Designing a minibinder for a Tat pathway signal sequence domain protein

The binder covers a patch of strands and neighbouring loops on its target, a Tat pathway signal sequence domain protein. This surface mixes aromatic and other nonpolar side chains with acidic residues and exposed backbone. The binder has 84 residues and meets it mainly through its own strands. All structures and binding outcomes here are computed predictions, and none has been measured in an experiment.

Target sequence: MTGTGPVEPGEGTRARDAADAPRPPARPRGRLARRYADHRRAVLATAAILAVLAGSGYLYASRPRQPAPPPPPYPVHAVDLVYLDAVPGPGGADPGALSFAVRLSVRSGPPVTVTRLDQPYEGLSITSSPAAPFQTKSHSARKIIVTLRVTECEKAPRNLGFPFLDVTLRNTRAIQAHSFILGSDYAQDLSEALRIACSNESR

Starting binder sequence: SLSELKKIKDKFKRENKDSYEYEGFKLGDGSYALGFKSSKLTEEEARENFLYTLEQLGIKNAEIEEFTVKELGDMKVFLIKFNL

Predicted complex (target, then binder):
Amino acid sequence: MTGTGPVEPGEGTRARDAADAPRPPARPRGRLARRYADHRRAVLATAAILAVLAGSGYLYASRPRQPAPPPPPYPVHAVDLVYLDAVPGPGGADPGALSFAVRLSVRSGPPVTVTRLDQPYEGLSITSSPAAPFQTKSHSARKIIVTLRVTECEKAPRNLGFPFLDVTLRNTRAIQAHSFILGSDYAQDLSEALRIACSNESR
Amino acid sequence: SLSELKKIKDKFKRENKDSYEYEGFKLGDGSYALGFKSSKLTEEEARENFLYTLEQLGIKNAEIEEFTVKELGDMKVFLIKFNL
Repeated sequence: MTGTGPVEPGEGTRARDAADAPRPPARPRGRLARRYADHRRAVLATAAILAVLAGSGYLYASRPRQPAPPPPPYPVHAVDLVYLDAVPGPGGADPGALSFAVRLSVRSGPPVTVTRLDQPYEGLSITSSPAAPFQTKSHSARKIIVTLRVTECEKAPRNLGFPFLDVTLRNTRAIQAHSFILGSDYAQDLSEALRIACSNESR
Repeated sequence: SLSELKKIKDKFKRENKDSYEYEGFKLGDGSYALGFKSSKLTEEEARENFLYTLEQLGIKNAEIEEFTVKELGDMKVFLIKFNL
């Protein structure tokens, strides 16, 4: 009665050559059995050694190499420019000078150099402290004092809804020009300063 | 020209009711800008609507120099710099 039709366990091929099959007796004893057993052990030992050597060689040859590092971000994606506040004019101030503090942050990637800082409106000129070019280190921020000077009041804008700075940024990836919108606090402060500076439009 | 800028602004404004606070201005380098706010437009939609406005006005030589979007709270501020 071979009532040992084993139920196959799940995945990974059931060990059907398991204990359910009758085991043949250890038949070749004596001298022939020792020779067969010795050759079998030698063959298996040699195969095991070769498998270990092949497997070890394969693992060594297949070891992961360090992947190439990802490229750094483009500078406009790495930089944030935030308006802080209006500031008193610099020492030795020109009475037509309007000064504002902004913060440039390099959030990621390599250092970023500002090569140019400008503003788009007619009737105004701009300088900065530090003067371009200047660099900001990775994961760092820099306070920049931007000074605008009114050169022609009749050309200067009266309603500044969207004042922005044109900044040229360089890092190891690229050189990019970008217009940074500084928001409503800058718009209000700049418009008020221009109104005061140009209260007599006959400049 | 400033008259072309005004036509662009006015037509874009009429066709983009989800936007407000339009401002058009000439830049010191001779290019032009159009600024506006919207909480609903995507950058792609705003770009497509601007290009459609140029097409409808028959303006074929315009080139977008830069298209900038800044998020300010729930609001987006759009700035389109272009040459005519």

Each trial makes one change to the parent sequence, meaning the best-ranked design up to that point.

What happens when E23M puts methionine in the binder's first strand?

Prediction: Binding is reduced in the model. Binder Glu23 hydrogen-bonds to the backbone of target Gly161 and Phe162 and rests against Phe162. With methionine, the binder cannot be placed reliably, plausibly because this nonpolar side chain cannot replace those bonds.

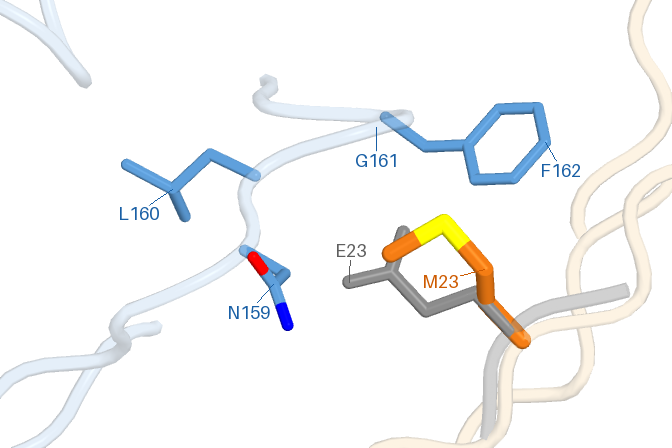
E23M is laid onto the parent's pose, with the old side chain gray, the new one orange, and target Asn159, Leu160, Gly161 and Phe162 blue. Each close-up shows one of several predicted models, with close polar atoms joined by dashes; the text counts only contacts that most of the models share.

How does glutamine fare at the same position, in E23Q?

Prediction: Predicted binding is unchanged. Binder Gln23 still lies against target Phe162 and hydrogen-bonds to the loop backbone, now at Asn159 and Gly161. A polar group of this size seems to matter more than its charge. The parent sequence keeps Glu23.

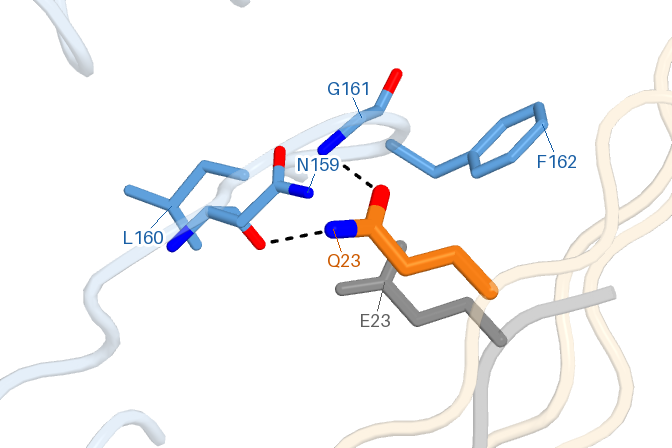
E23Q is shown beside the target loop from Asn159 to Phe162.

What does F36Y, an added hydroxyl in the second strand, do?

Prediction: There is no appreciable predicted gain or loss. Either ring only grazes target Phe162. Elsewhere, binder Phe25 picks up target Leu160, and binder Leu27 trades target Pro120 for Tyr121 and Phe164, with no net benefit. Phe36 stays.

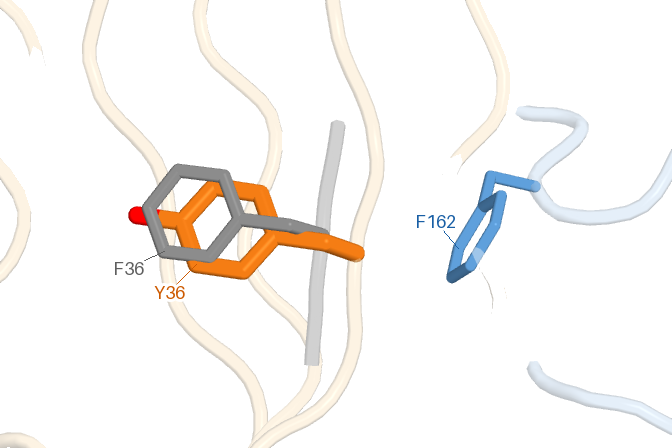
F36Y is shown with target Phe162.

What follows from G28K, in the loop after the first strand?

Prediction: Predicted binding is improved. Binder Gly28 offers only a backbone hydrogen bond to target Pro120. Lysine keeps it, forms a salt bridge with target Asp118, bonds to the backbone of Gln119, and lies along Pro120, Tyr121 and Glu122. Binder Leu27 and Lys81 also gain contact with target Phe164. A long, positive side chain appears to suit this acidic stretch, and G28K joins the parent sequence.

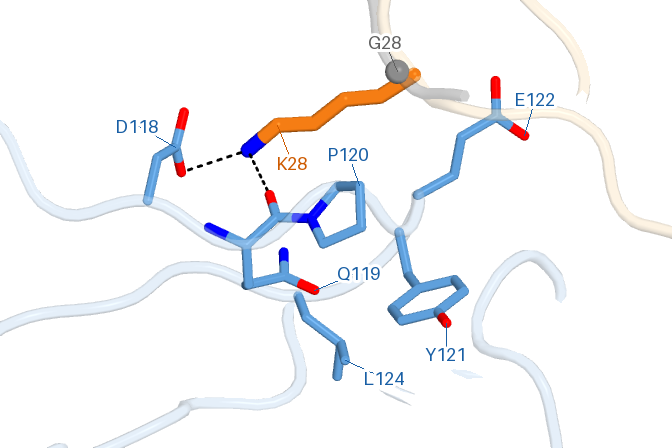
G28K is shown with target Asp118 through Glu122 and Leu124.

How does the fourth strand respond to L79Y?

Prediction: The change brings a predicted loss. Binder Leu79 touches target Phe164 and Ile181, whereas tyrosine keeps only Phe164. Binder Phe25 trades target Phe164 for Leu160, and binder Glu66 loses its packing against target His178 and Ser179. The longer, flat side chain probably fits less well and unsettles its neighbours.

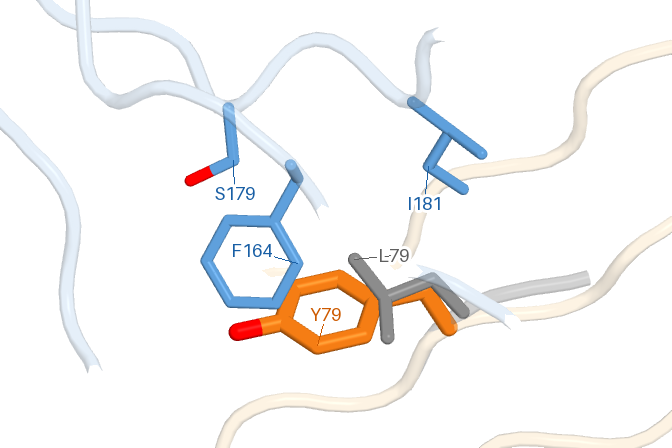
L79Y is shown with target Phe164, Ser179 and Ile181.

What is the effect of K37W in the second strand?

Prediction: Predicted binding is sharply reduced. Binder Lys37 leans on target Phe162, a contact that lysine's hydrocarbon stem allows. The tryptophan variant has no dependable modelled arrangement on the target, so crowding by its rigid ring is only a possible cause.

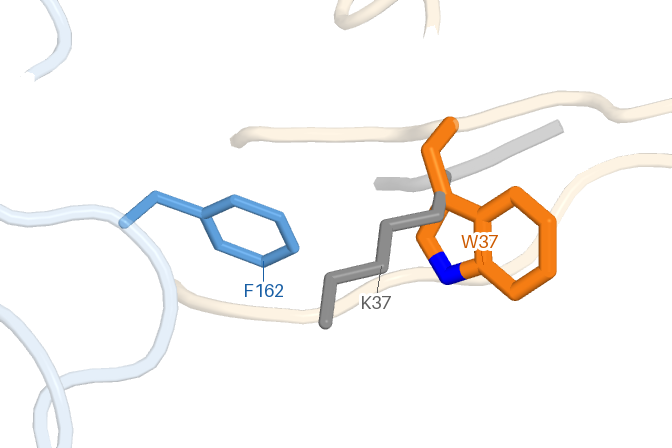
K37W is overlaid on the parent's pose next to target Phe162.

And G35F, two residues earlier in that strand?

Prediction: A large predicted loss results. Binder Gly35 hardly reaches target Phe162, while phenylalanine meets Phe162, Phe164 and Ile181. However, the binder shifts. Its Phe67 gains target Ile181, but its Glu23 and Leu27 lose their packing with target Phe162 and Phe164, and its Glu66 loses a hydrogen bond to target His178. Glycine may leave space that the two surfaces need to seat together.

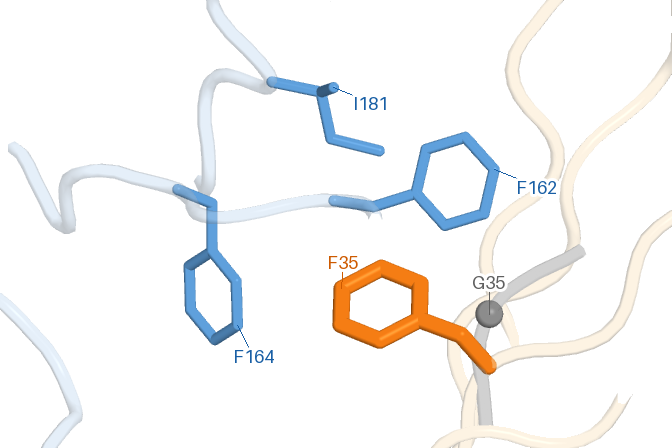
G35F is shown with target Phe162, Phe164 and Ile181.

What does L79W do in the fourth strand?

Prediction: Modelled binding is greatly reduced. In place of leucine's fit against target Phe164 and Ile181, there is no trustworthy complex to inspect. Together with L79Y, this suggests that the site prefers a compact aliphatic side chain to a large ring.

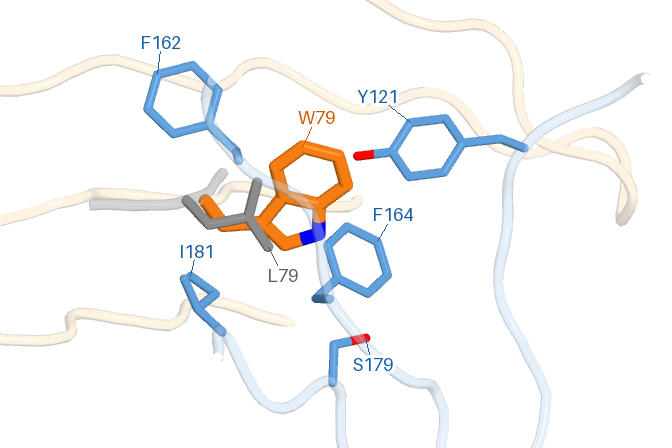
L79W is shown with target Tyr121, Phe162, Phe164, Ser179 and Ile181.

How does the binder's loop take K28W?

Prediction: The predicted loss is large. Binder Lys28 pairs with target Asp118 and bonds to the backbone of Gln119, but the tryptophan variant settles into no reliable position. Tryptophan cannot form the salt bridge, and since the earlier glycine version docks without one, bulk probably contributes too.

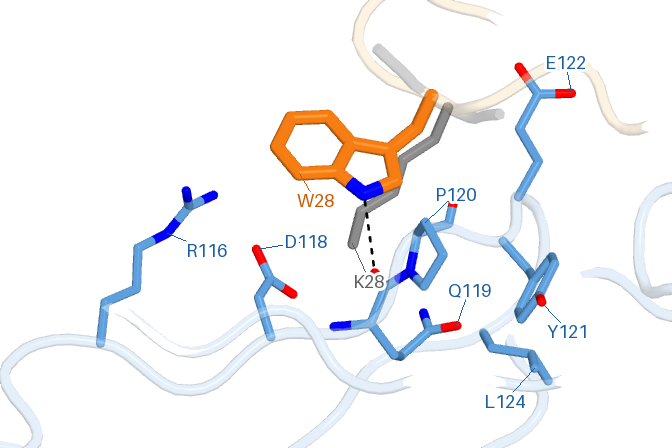
K28W is shown with target Arg116, Asp118 through Glu122, and Leu124.

What comes of F25R, which swaps a ring for a charged chain in the first strand?

Prediction: This is a large predicted gain. Binder Phe25 sits against target Tyr121 and Phe164. Arginine keeps Tyr121, gives up Phe164, and reaches Leu160 and the backbone of Asn159, where it makes a hydrogen bond. Its advantage may be that the stem supplies packing while the tip anchors to the target loop. F25R is carried forward with G28K.

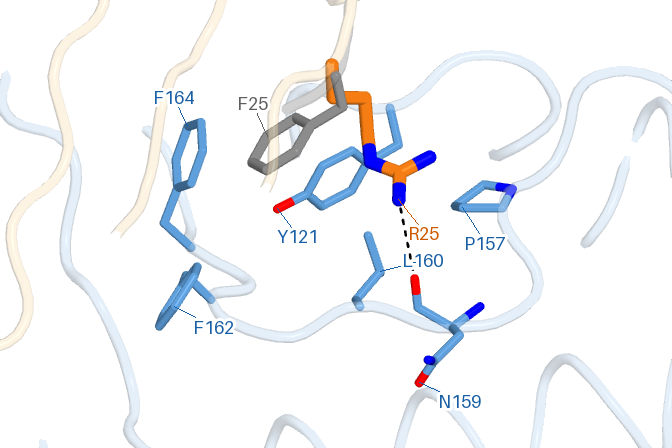
F25R is shown with target Tyr121, Pro157, Asn159, Leu160, Phe162 and Phe164.

What does L72E do in the third strand?

Prediction: Computed binding is improved. Binder Leu72 has no consistent partner on the target. Glutamate settles against target Gly183 and Ser184, hydrogen-bonding to both the backbone and side chain of the serine, while binder Lys70 gains target Leu182. Ser184 begins a helix, where free backbone NH groups often welcome a carboxylate, which may explain the gain. L72E enters the parent sequence.

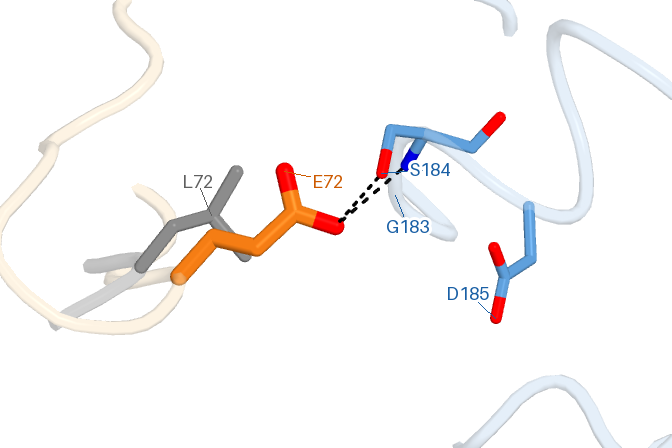
L72E is shown with target Gly183, Ser184 and Asp185.

How does E23Y, in the first strand, compare with this parent sequence?

Prediction: Predicted binding is reduced. Here binder Glu23 bonds to the backbone of target Gly161 and touches Phe162. Tyrosine spreads along target Asn159 through Phe162 and bonds to the backbone of Asn159 and Leu160. Meanwhile, binder Arg25 loses its hold on those same two residues, though it gains target Pro157, and binder Glu72 loses target Gly183. Tyrosine appears to compete with arginine for the loop.

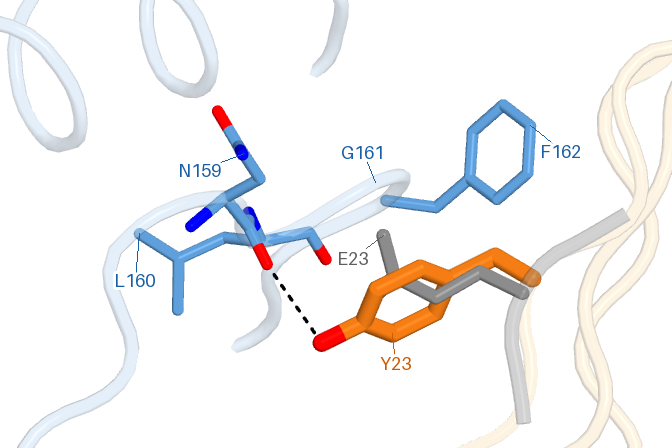
E23Y is shown with target Asn159, Leu160, Gly161 and Phe162.

What happens with G35W in the second strand?

Prediction: A steep predicted loss follows. Tryptophan makes fuller contact with target Phe162 than glycine does, but binder Glu23 loses its packing there, and binder Arg25 lets go of target Asn159 and Leu160. As with G35F, a ring at this position seems to cost more nearby than it supplies.

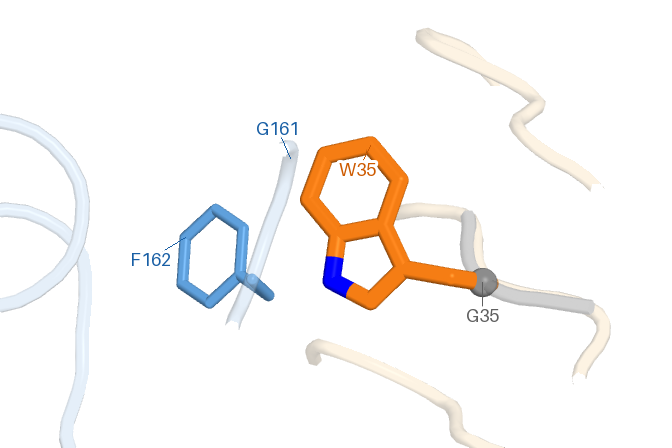
G35W is shown with target Gly161 and Phe162.

What if T68S removes a methyl group from the third strand?

Prediction: Predicted binding stays about level. In the parent sequence, binder Thr68 rests on target Ile181. Serine preserves that contact and adds a hydrogen bond to the backbone of target Ser179. The contacts do not explain why the added bond brings no benefit, and Thr68 is retained.

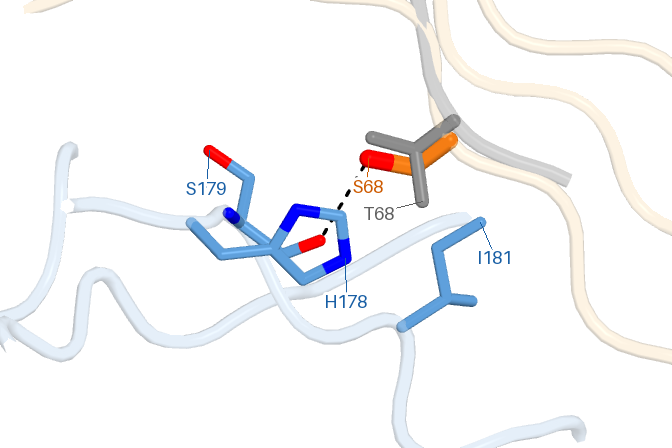
T68S is shown with target His178, Ser179 and Ile181.

What does shortening a nearby acid with E66D do?

Prediction: Modelled binding is essentially unchanged. Binder Glu66 touches and hydrogen-bonds to target His178 and Ser179, but sits near the negative charge of target Asp166. Aspartate keeps His178 and the Ser179 backbone bond and avoids that close approach. It loses the Ser179 side-chain bond, as does binder Lys81, while binder Thr68 gains a bond to that serine's backbone. These effects may cancel, and Glu66 stays.

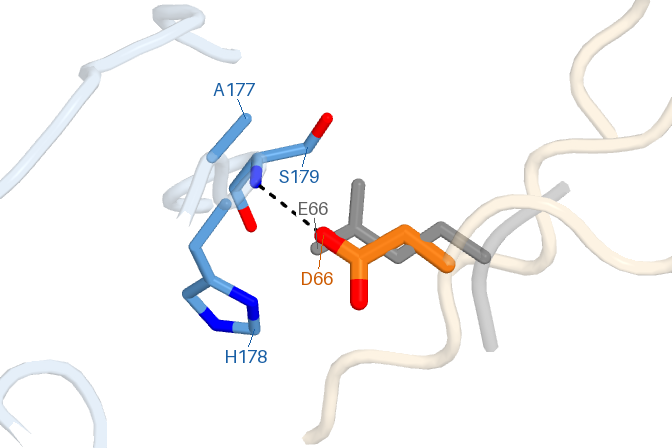
E66D is shown with target Ala177, His178 and Ser179.

How does R25H fare in the first strand?

Prediction: The result is a predicted loss. Like arginine, histidine contacts target Tyr121 and Leu160, but it lacks the bond to the Asn159 backbone, probably because it is too short. New contacts from binder Lys28 to the backbone of target Leu124, and from binder Ala33 to target Phe164, do not compensate.

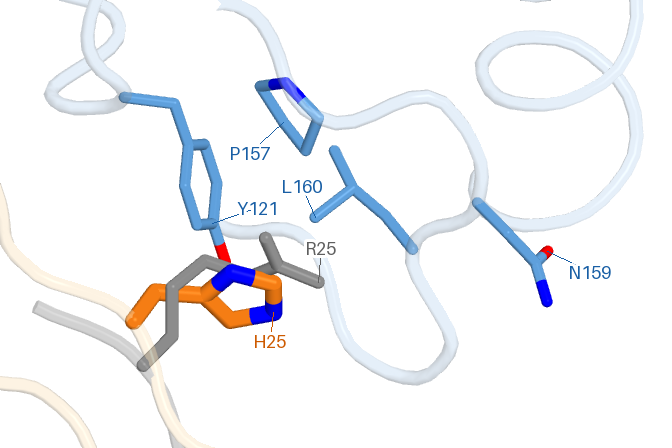
R25H is shown with target Tyr121, Pro157, Asn159 and Leu160.

The best design overall carries G28K, F25R and L72E. Its predicted binding is greatly improved over the start, and its interface is modelled with confidence.

Final binder sequence: SLSELKKIKDKFKRENKDSYEYEGRKLKDGSYALGFKSSKLTEEEARENFLYTLEQLGIKNAEIEEFTVKEEGDMKVFLIKFNL

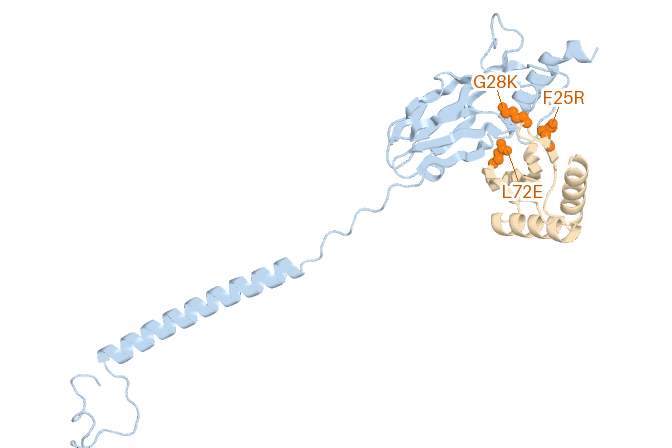
The whole final complex is shown with the target pale blue, the binder pale orange, and the side chains from F25R, G28K and L72E as orange spheres.

What does this target want from a binder?

The predictions favor a closely fitted nonpolar centre, with binder Leu27, Val77 and Leu79, helped by Lys37, covering target Tyr121, Phe162, Phe164 and Ile181. Around it they favor long polar side chains that both pack and reach the target's backbone: arginine at binder position 25 for Asn159, lysine at 28 for Gln119 and the charge of Asp118, and glutamate at 72 for the helix beginning at Ser184.

Binder position 23 is best served by glutamate or glutamine among the residues tried. Along the target strand from His178 to Ile181, either acid serves at binder position 66, and threonine or serine at 68. Binder Lys81 pairs with target Asp166, although no trial tests its importance.

The predictions disfavor large aromatic rings at binder positions 28, 35, 37 and 79, methionine or tyrosine at 23, and phenylalanine or histidine in place of arginine at 25. They favor keeping glycine at 35, and judging any new contact by what it costs the neighbouring residues.